Designing a minibinder against thiamine diphosphokinase

The surface this binder covers on thiamine diphosphokinase from Chloroflexota has two parts: a strand near the end of the target chain, and a neighbouring, largely nonpolar helical patch. The 64-residue starting binder pairs its first strand with the target strand, sets a helix alongside, and rests its later strands on the patch.

Target sequence: MAKRAVLFANGVMPQAALILPCLRPDDFFIAVDGGLRHLRNLYKTPDLLIGDLDSATTAEVEGASMQGIEVRRYKSDKDETDLELALLAAIEKGFDEILIIAALGDRLDHTLGNLNLLTHPLLAGAKVTIEDGVEEIFIIRDSAEINGNPGDVVSLIAMQGEVIGVETRDLQYPLRHETLYQEKGRGISNVMLGDRAGVSIKSGLLLCIHTRSLGVHTRTLG

Starting binder: MIELKAYDNGMSEEEVEEALDYAEENIDEILAARGPYEFKVSSGDYVAYFDQDNNVIFILKKRR

All structures and binding changes here come from a computational model, and none is measured. Target residues are labelled as such, and all others belong to the binder. Each candidate is made from and compared with the current lead, initially the starting binder.

Q: I2 forms a backbone hydrogen bond with target L221, and loop residue R34 rests against target Y43. How do I2L and R34P change affinity?

A: They probably leave it about unchanged, and the lead stays. L2 keeps the bond and adds packing against target L221, while P34 has no steady contact. The gain and loss may be minor, or may cancel.

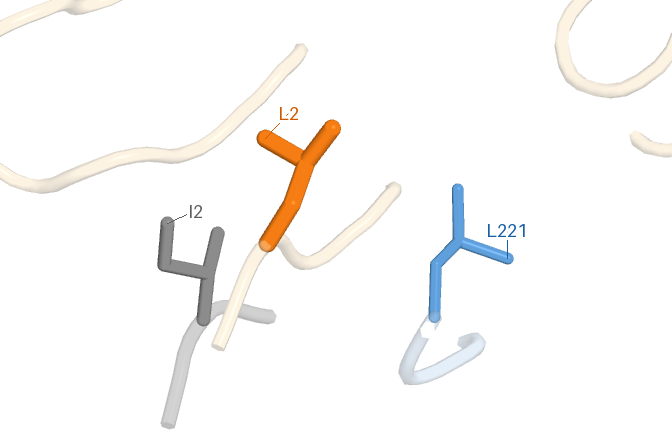
I2L beside target L221, with the old side chain gray, the new one orange and the target blue. These views use one predicted model apiece and draw its polar contacts as dashes; some don't hold up in repeat predictions, and the text doesn't count them.

Q: In the first strand, Y7 touches target L18 and V216, while D8 hydrogen-bonds to target G215 and H217. Do Y7P and D8I leave affinity intact?

A: No, predicted affinity drops sharply, and the binder cannot be placed reliably. Proline may distort the pairing strand, and isoleucine cannot supply aspartate's side-chain hydrogen bond.

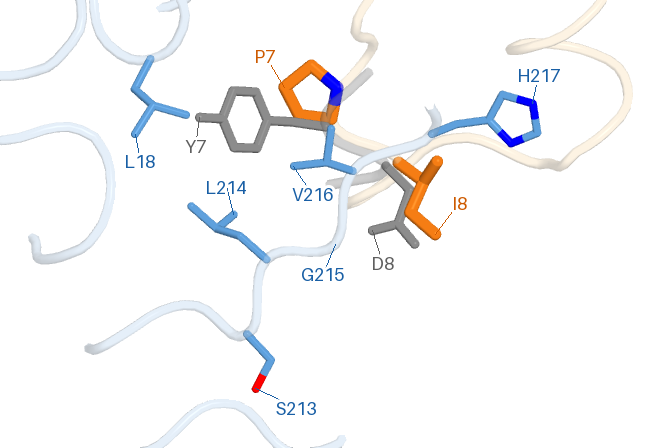
Y7P and D8I near target L18, G215, V216 and H217.

Q: Strand residues E3 and K5 touch target T218 and V216 respectively, helix residue D21 forms a salt bridge with target R219, and K61 grazes target P21. Indicate whether combining E3F, K5Q, D21W and K61V raises, lowers or preserves binding.

A: It greatly lowers predicted binding, leaving no dependable pose. Replacing the salt bridge with bulky tryptophan is one plausible cause.

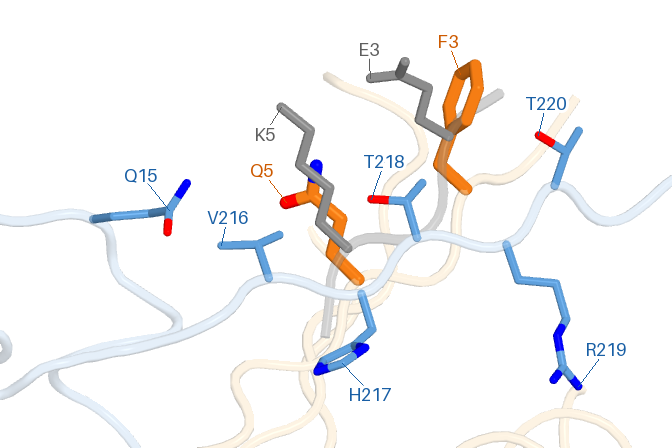
K5Q and E3F near target V216 and T218.

Q: Y7 lies against target L18 and V216, and L60, in the fourth strand, against target A17, L18 and P21. Is Y7F with L60F harmful or helpful?

A: Harmful, the model suggests. F7 adds target A17, F60 trades target L18 for target L20, and V47 loses target P21. A larger residue at 60 may fit poorly against the helical patch.

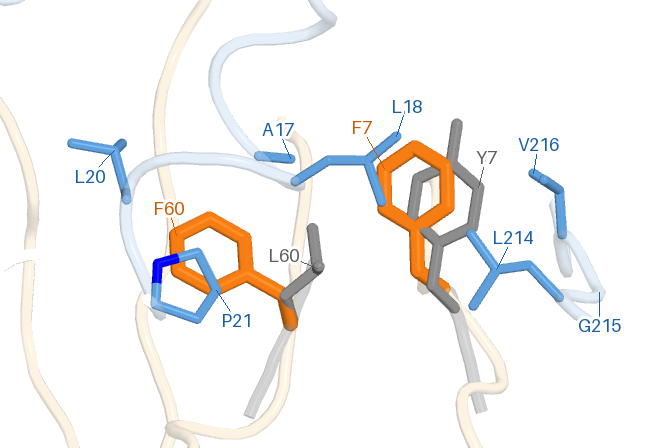
Y7F and L60F near target A17, L18, L20, P21 and V216.

Q: L4 pairs its backbone with target R219 and packs against target R219 and L221, while D8 bonds to target G215 and H217. How do L4E and D8E change affinity?

A: They probably lower it greatly, and no convincing complex emerges. E4 puts a charge where leucine packs, and E8 may be too long to bond as aspartate does.

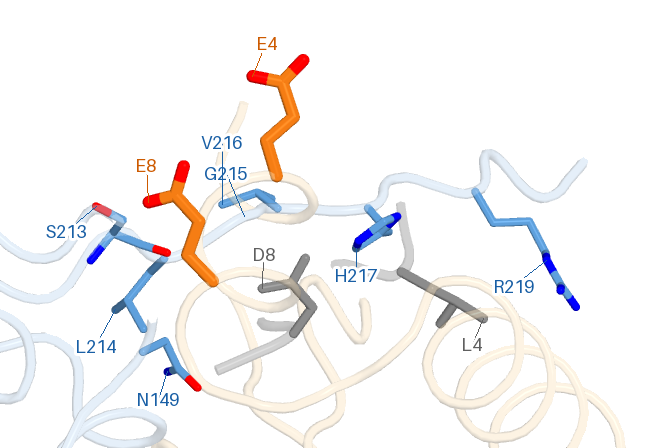
D8E and L4E, overlaid on the lead's pose, near target G215, H217 and R219.

Q: I2 bonds to the backbone of target L221, third-strand Y49 covers target A16 and L20, and L60 meets target A17, L18 and P21. Do I2L, Y49R and L60A leave affinity intact?

A: No, predicted affinity actually increases greatly, and this candidate becomes the current lead. L2 packs against target L221, R49 hydrogen-bonds to the backbone of target N41, and A60 only brushes target A17 and P21. Y7 gains target Q15, while V47 loses target P21. The new bond or reduced crowding at 60 may explain the gain, but neither is tested alone.

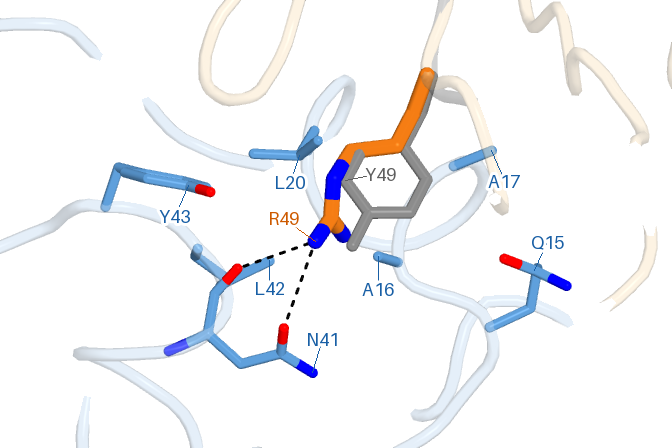
Y49R near target A16, L20 and N41.

Q: A6 pairs with target H217, G35 grazes target Y43, and R49 bonds to target N41. Loop residue R63 touches target C22 and bonds to the backbone of target G133, close to the positive target R212. Indicate whether combining A6Q, G35M, R49L and R63V raises, lowers or preserves binding.

A: It lowers predicted binding severely, with no trustworthy pose. Losing the arginines' hydrogen bonds may outweigh any relief from charge repulsion, and the larger residues at 6 and 35 could also interfere.

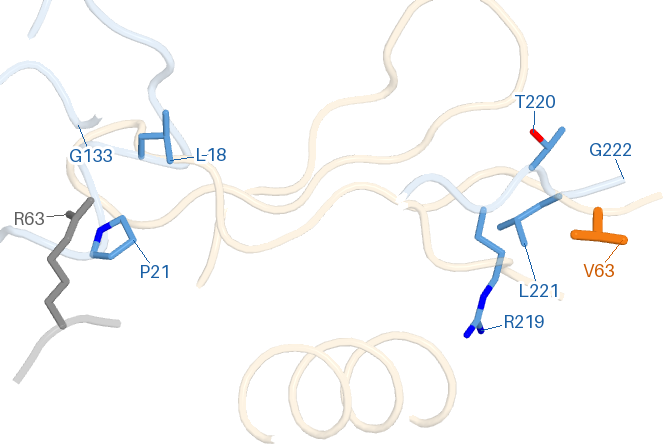
R63V, overlaid on the lead's pose, near target L18, P21 and G133.

Q: E3 touches target T218, and K62 touches target P21. Helix residues E17 and E24 form salt bridges with target R219, and E24 also meets target L221. Are E3D, E17R, E24R and K62V together harmful or helpful?

A: Very harmful, by prediction, and the binder's placement becomes uncertain. The charge reversals likely turn attraction to target R219 into repulsion.

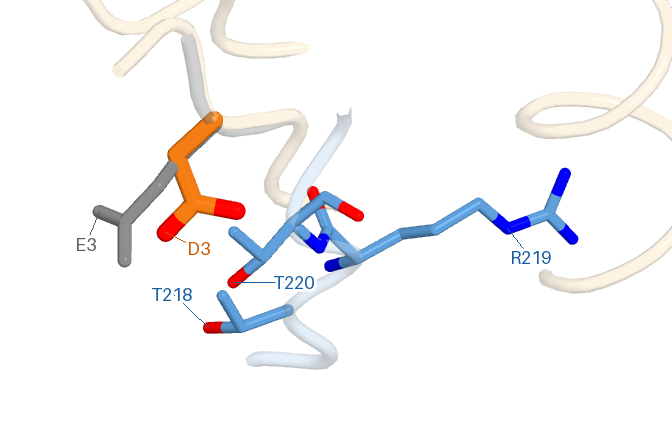
E3D, overlaid on the lead's pose, near target T218, R219 and T220.

Q: L4, E24 and I27 gather around target L221, while L4, E17 and E24 engage target R219. How do L4N, E17V, E24A and I27V change affinity?

A: They probably lower it greatly, and the model settles on no reliable arrangement. Removing salt bridges while thinning the nonpolar packing seems costly even without a charge reversal.

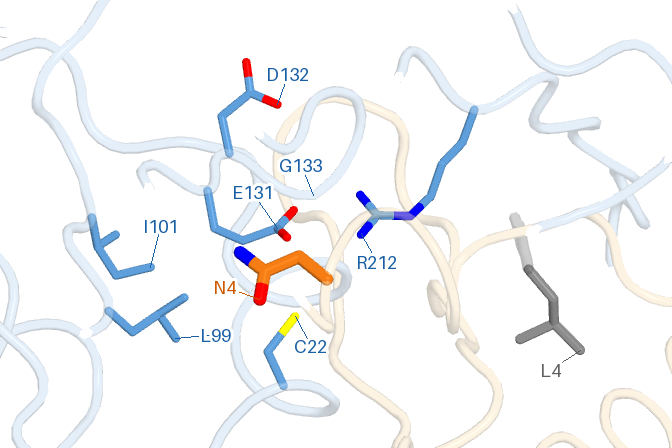
L4N, overlaid on the lead's pose, with target C22, G133 and R212.

Q: I27 rests against target L221, and A60 just reaches target A17 and P21. Do I27F and A60L leave affinity intact?

A: No, predicted affinity drops steeply, with no clear pose. Both edits add bulk, so crowding is plausible. The starting binder docks with L60, however, so leucine there is unlikely to be the whole explanation.

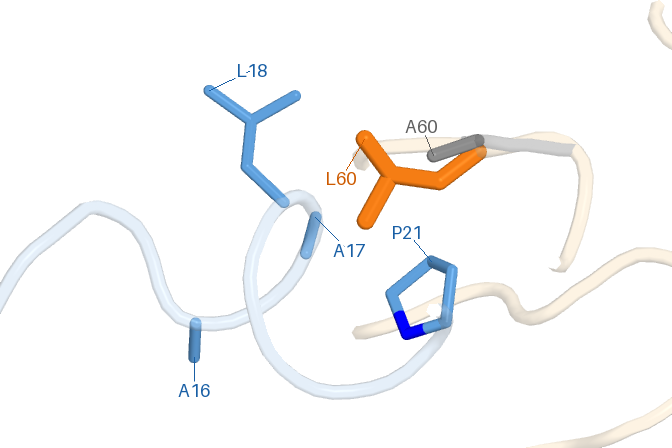
A60L, overlaid on the lead's pose, near target A17, L18 and P21.

Q: Y7 touches target Q15, L18 and V216, and R49 bonds to the backbone of target N41. Indicate whether Y7F with R49F raises, lowers or preserves binding.

A: It raises predicted binding, and both edits enter the current lead. F7 adds target A17, and F49 exchanges the hydrogen bond for packing against target A16, L20 and Y43. N9 gains a backbone hydrogen bond to target N149, and V47 regains target P21. Fuller coverage of the nonpolar patch may be responsible.

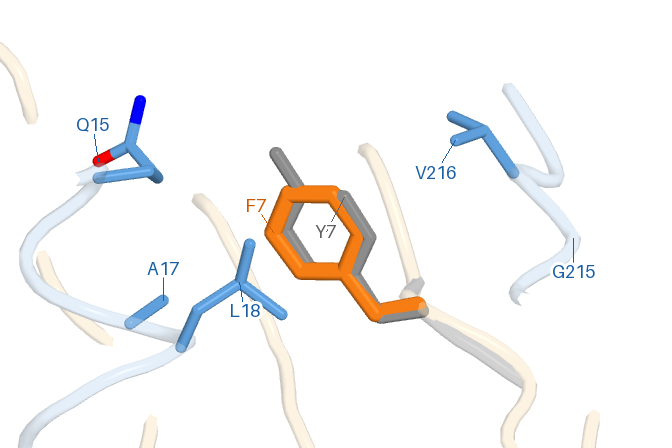
Y7F near target Q15, A17, L18 and V216.

Q: Helix residue V16 touches target H217, and G35 skims target Y43. In the sheet, V47 meets target L20 and P21, and F58 meets target Q15 and A17. Are V16A, G35I, V47L and F58A together harmful or helpful?

A: Strongly harmful, the model suggests. A16 and L47 keep their partners, I35 has no steady contact, and A58 loses target Q15. Although E13 gains target H217, D8 loses its hydrogen bond there, and L4 and K5 stop packing against target R219 and T218 respectively. The damage may therefore spread to the paired strand.

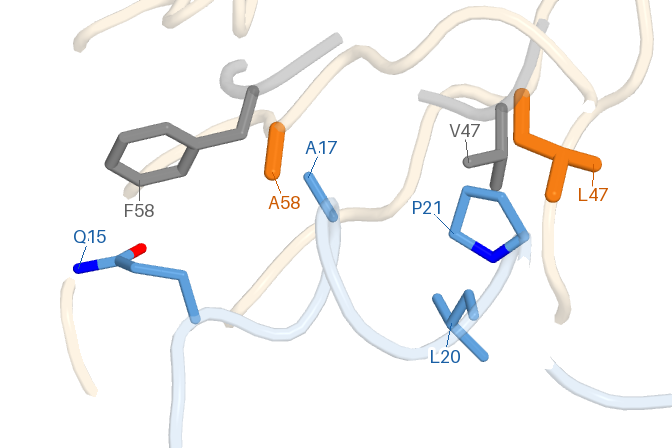
V47L and F58A near target Q15, A17, L20 and P21.

Q: F7 contacts target Q15, A17, L18 and V216, while E24 forms a salt bridge with target R219 and touches target L221. How do F7L and E24W change affinity?

A: They probably lower it greatly. L7 loses target Q15, and W24 keeps target L221 but forfeits the salt bridge. Binder L20 also loses its backbone hydrogen bond to target R219. Both the ring at 7 and the charge at 24 may matter.

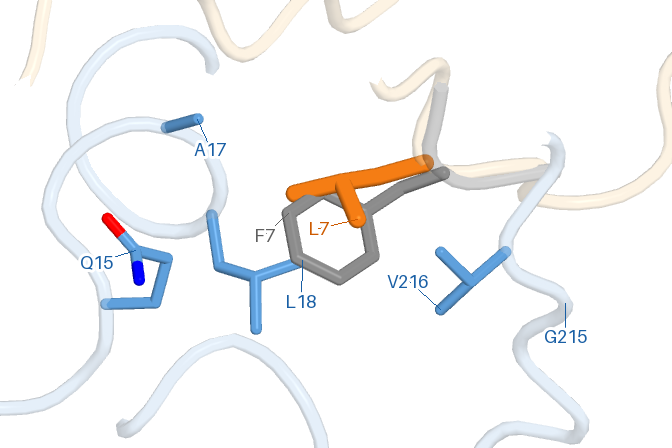
F7L near target Q15, A17, L18 and V216.

Q: A6 pairs with target H217, D8 bonds to target G215 and H217, and F49 covers target A16, L20 and Y43. Do A6T, D8N and F49I leave affinity intact?

A: No, modelled affinity drops heavily, and no secure pose remains to show why. Branching at 6, the lost charge at 8 or shorter reach at 49 could each contribute.

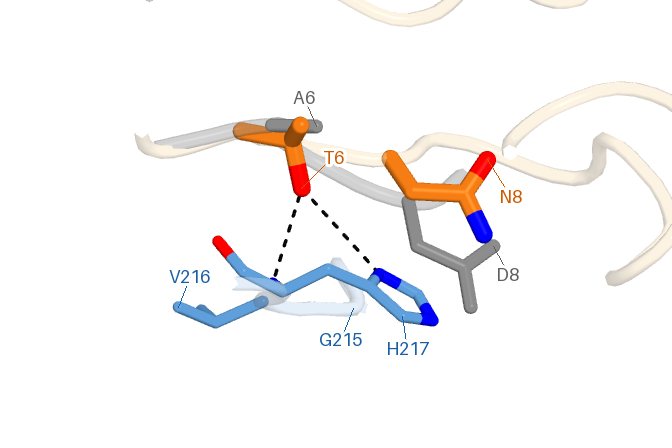
D8N and A6T near target G215, V216 and H217.

Q: F49 lies on target A16, L20 and Y43, F58 lies on target Q15 and A17, and K62 grazes target P21. Indicate whether combining F49R, F58Y and K62I raises, lowers or preserves binding.

A: It roughly preserves predicted binding, so the lead stays. R49 touches target A16 and hydrogen-bonds to target N41, and I62 packs against target P21. Y58 and F7 lose target A17, and N9 loses its backbone bond to target N149. Gains and losses seem to balance.

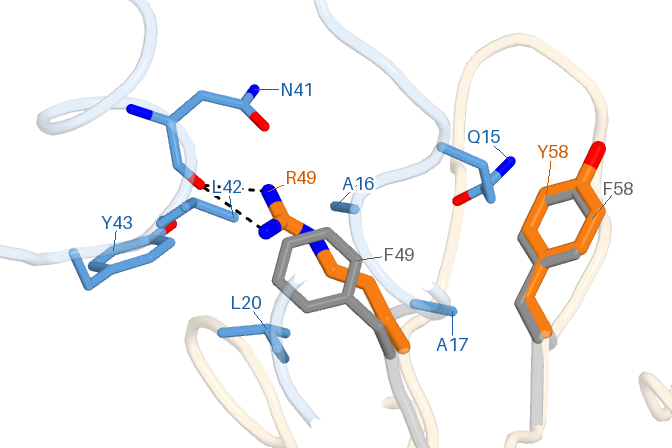
F49R and F58Y near target Q15, A16, A17 and N41.

Q: R34 lightly touches target Y43, and F58 covers target Q15 and A17. Is R34P with F58Y harmful or helpful?

A: Neither, by prediction, and the lead is unchanged. Both positions keep their contacts, P36 gains target Y43, and R63 forms a salt bridge with target E131. The added hydroxyl seems tolerated, but the contacts do not explain the lack of gain.

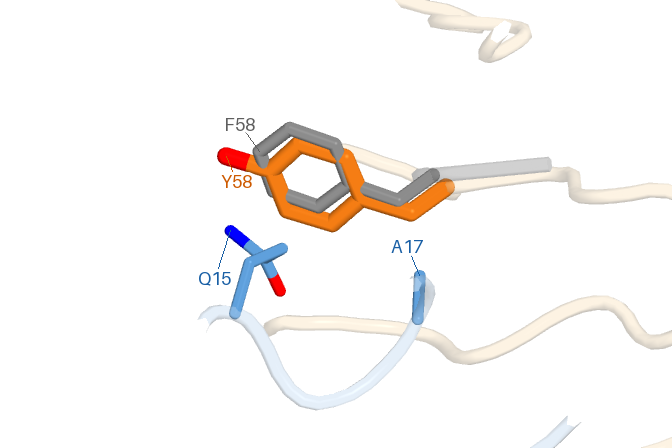
F58Y near target Q15 and A17.

Q: In the loops, N9 bonds to target N149 and touches target L214, R34 grazes target Y43, and P36 rests on target L20. F49 covers target A16, L20 and Y43. How do N9D, R34P, P36S and F49R change affinity?

A: They probably raise it, making this candidate the current lead. D9 keeps the same contacts, P34 settles against target Y43, and S36 only brushes target L20. R49 bonds to the backbone of target N41 while still packing against target A16 and L20. R63 gains a backbone bond with target P21 and packing against target R212, though F7 loses target A17. Since F49R and R34P each also appear in neutral candidates, the gain may depend on D9, S36 or the combination.

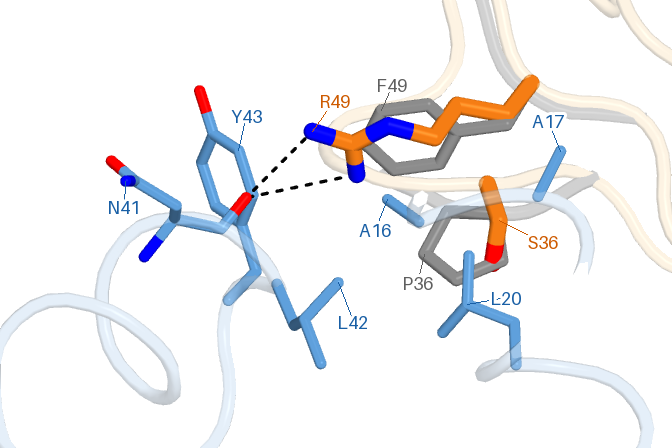
F49R and P36S near target A16, L20, N41 and Y43.

Q: D9 engages target N149 and L214, V16 touches target H217, and R49 spans target A16, L20 and N41. R63 bonds to the backbones of target L18, P21 and G133 and touches target C22 and R212. Do D9G, V16N, R49N and R63Y leave affinity intact?

A: No, predicted affinity drops sharply. G9 and N49 make only glancing contacts, and Y63 lies against target P21 and C22 without hydrogen bonds. N16 bonds to target H217, while D8 loses that bond and gains one to the backbone of target G215. L2 and F58 also lose packing. The lost reach and polar anchors likely outweigh the additions.

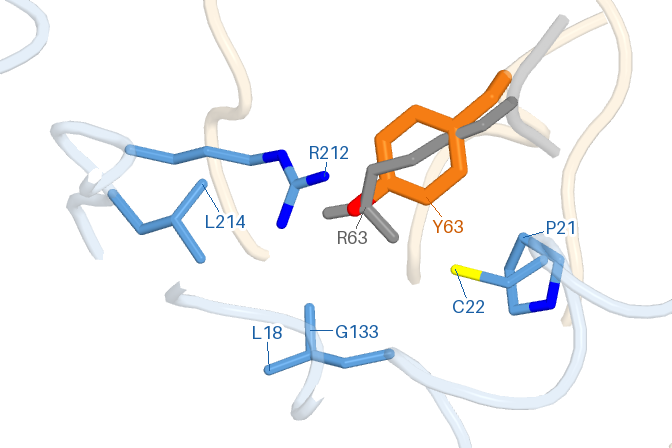
R63Y near target L18, P21, C22, G133 and R212.

The best design overall carries I2L, Y7F, N9D, R34P, P36S, Y49R and L60A. It has a confidently modelled interface and is predicted to bind far better than the starting binder.

Final binder: MLELKAFDDGMSEEEVEEALDYAEENIDEILAAPGSYEFKVSSGDYVARFDQDNNVIFIAKKRR

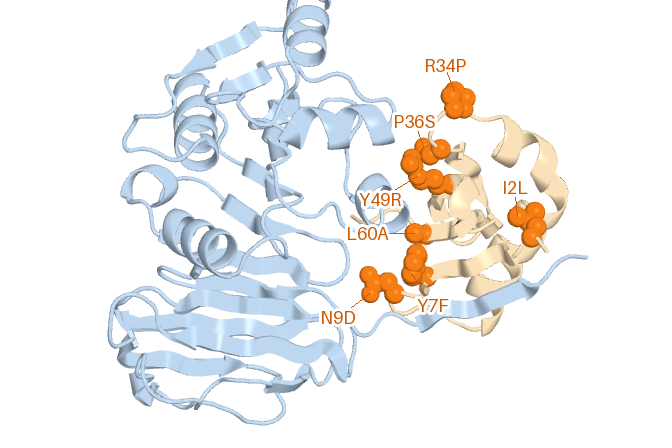
The whole final complex, with the target pale blue, the binder pale orange and side chains that differ from the start as orange spheres.

Because edits come in groups, the preferences of single positions are inferences. The predictions favor backbone pairing of binder positions 2, 4, 6 and 8 with target L221, R219, H217 and G215. Along that stretch they favor leucine at 4, small alanine at 6, an aromatic ring at 7 and aspartate at 8, followed by aspartate or asparagine at 9 to reach target N149. On the helix, they favor acidic residues at 17, 21 and 24 around target R219, with nonpolar V16 against target H217 and I27 against target L221.

Over the helical patch, the predictions favor a small residue at 60, an aromatic one at 58, and arginine or phenylalanine at 49, both large enough to cover target A16 and L20. Arginine at 63 supplies hydrogen bonds to the target backbone. They disfavor proline in the pairing strand, polar residues at 4, removing or reversing the helix's negative charges, and added bulk at 60.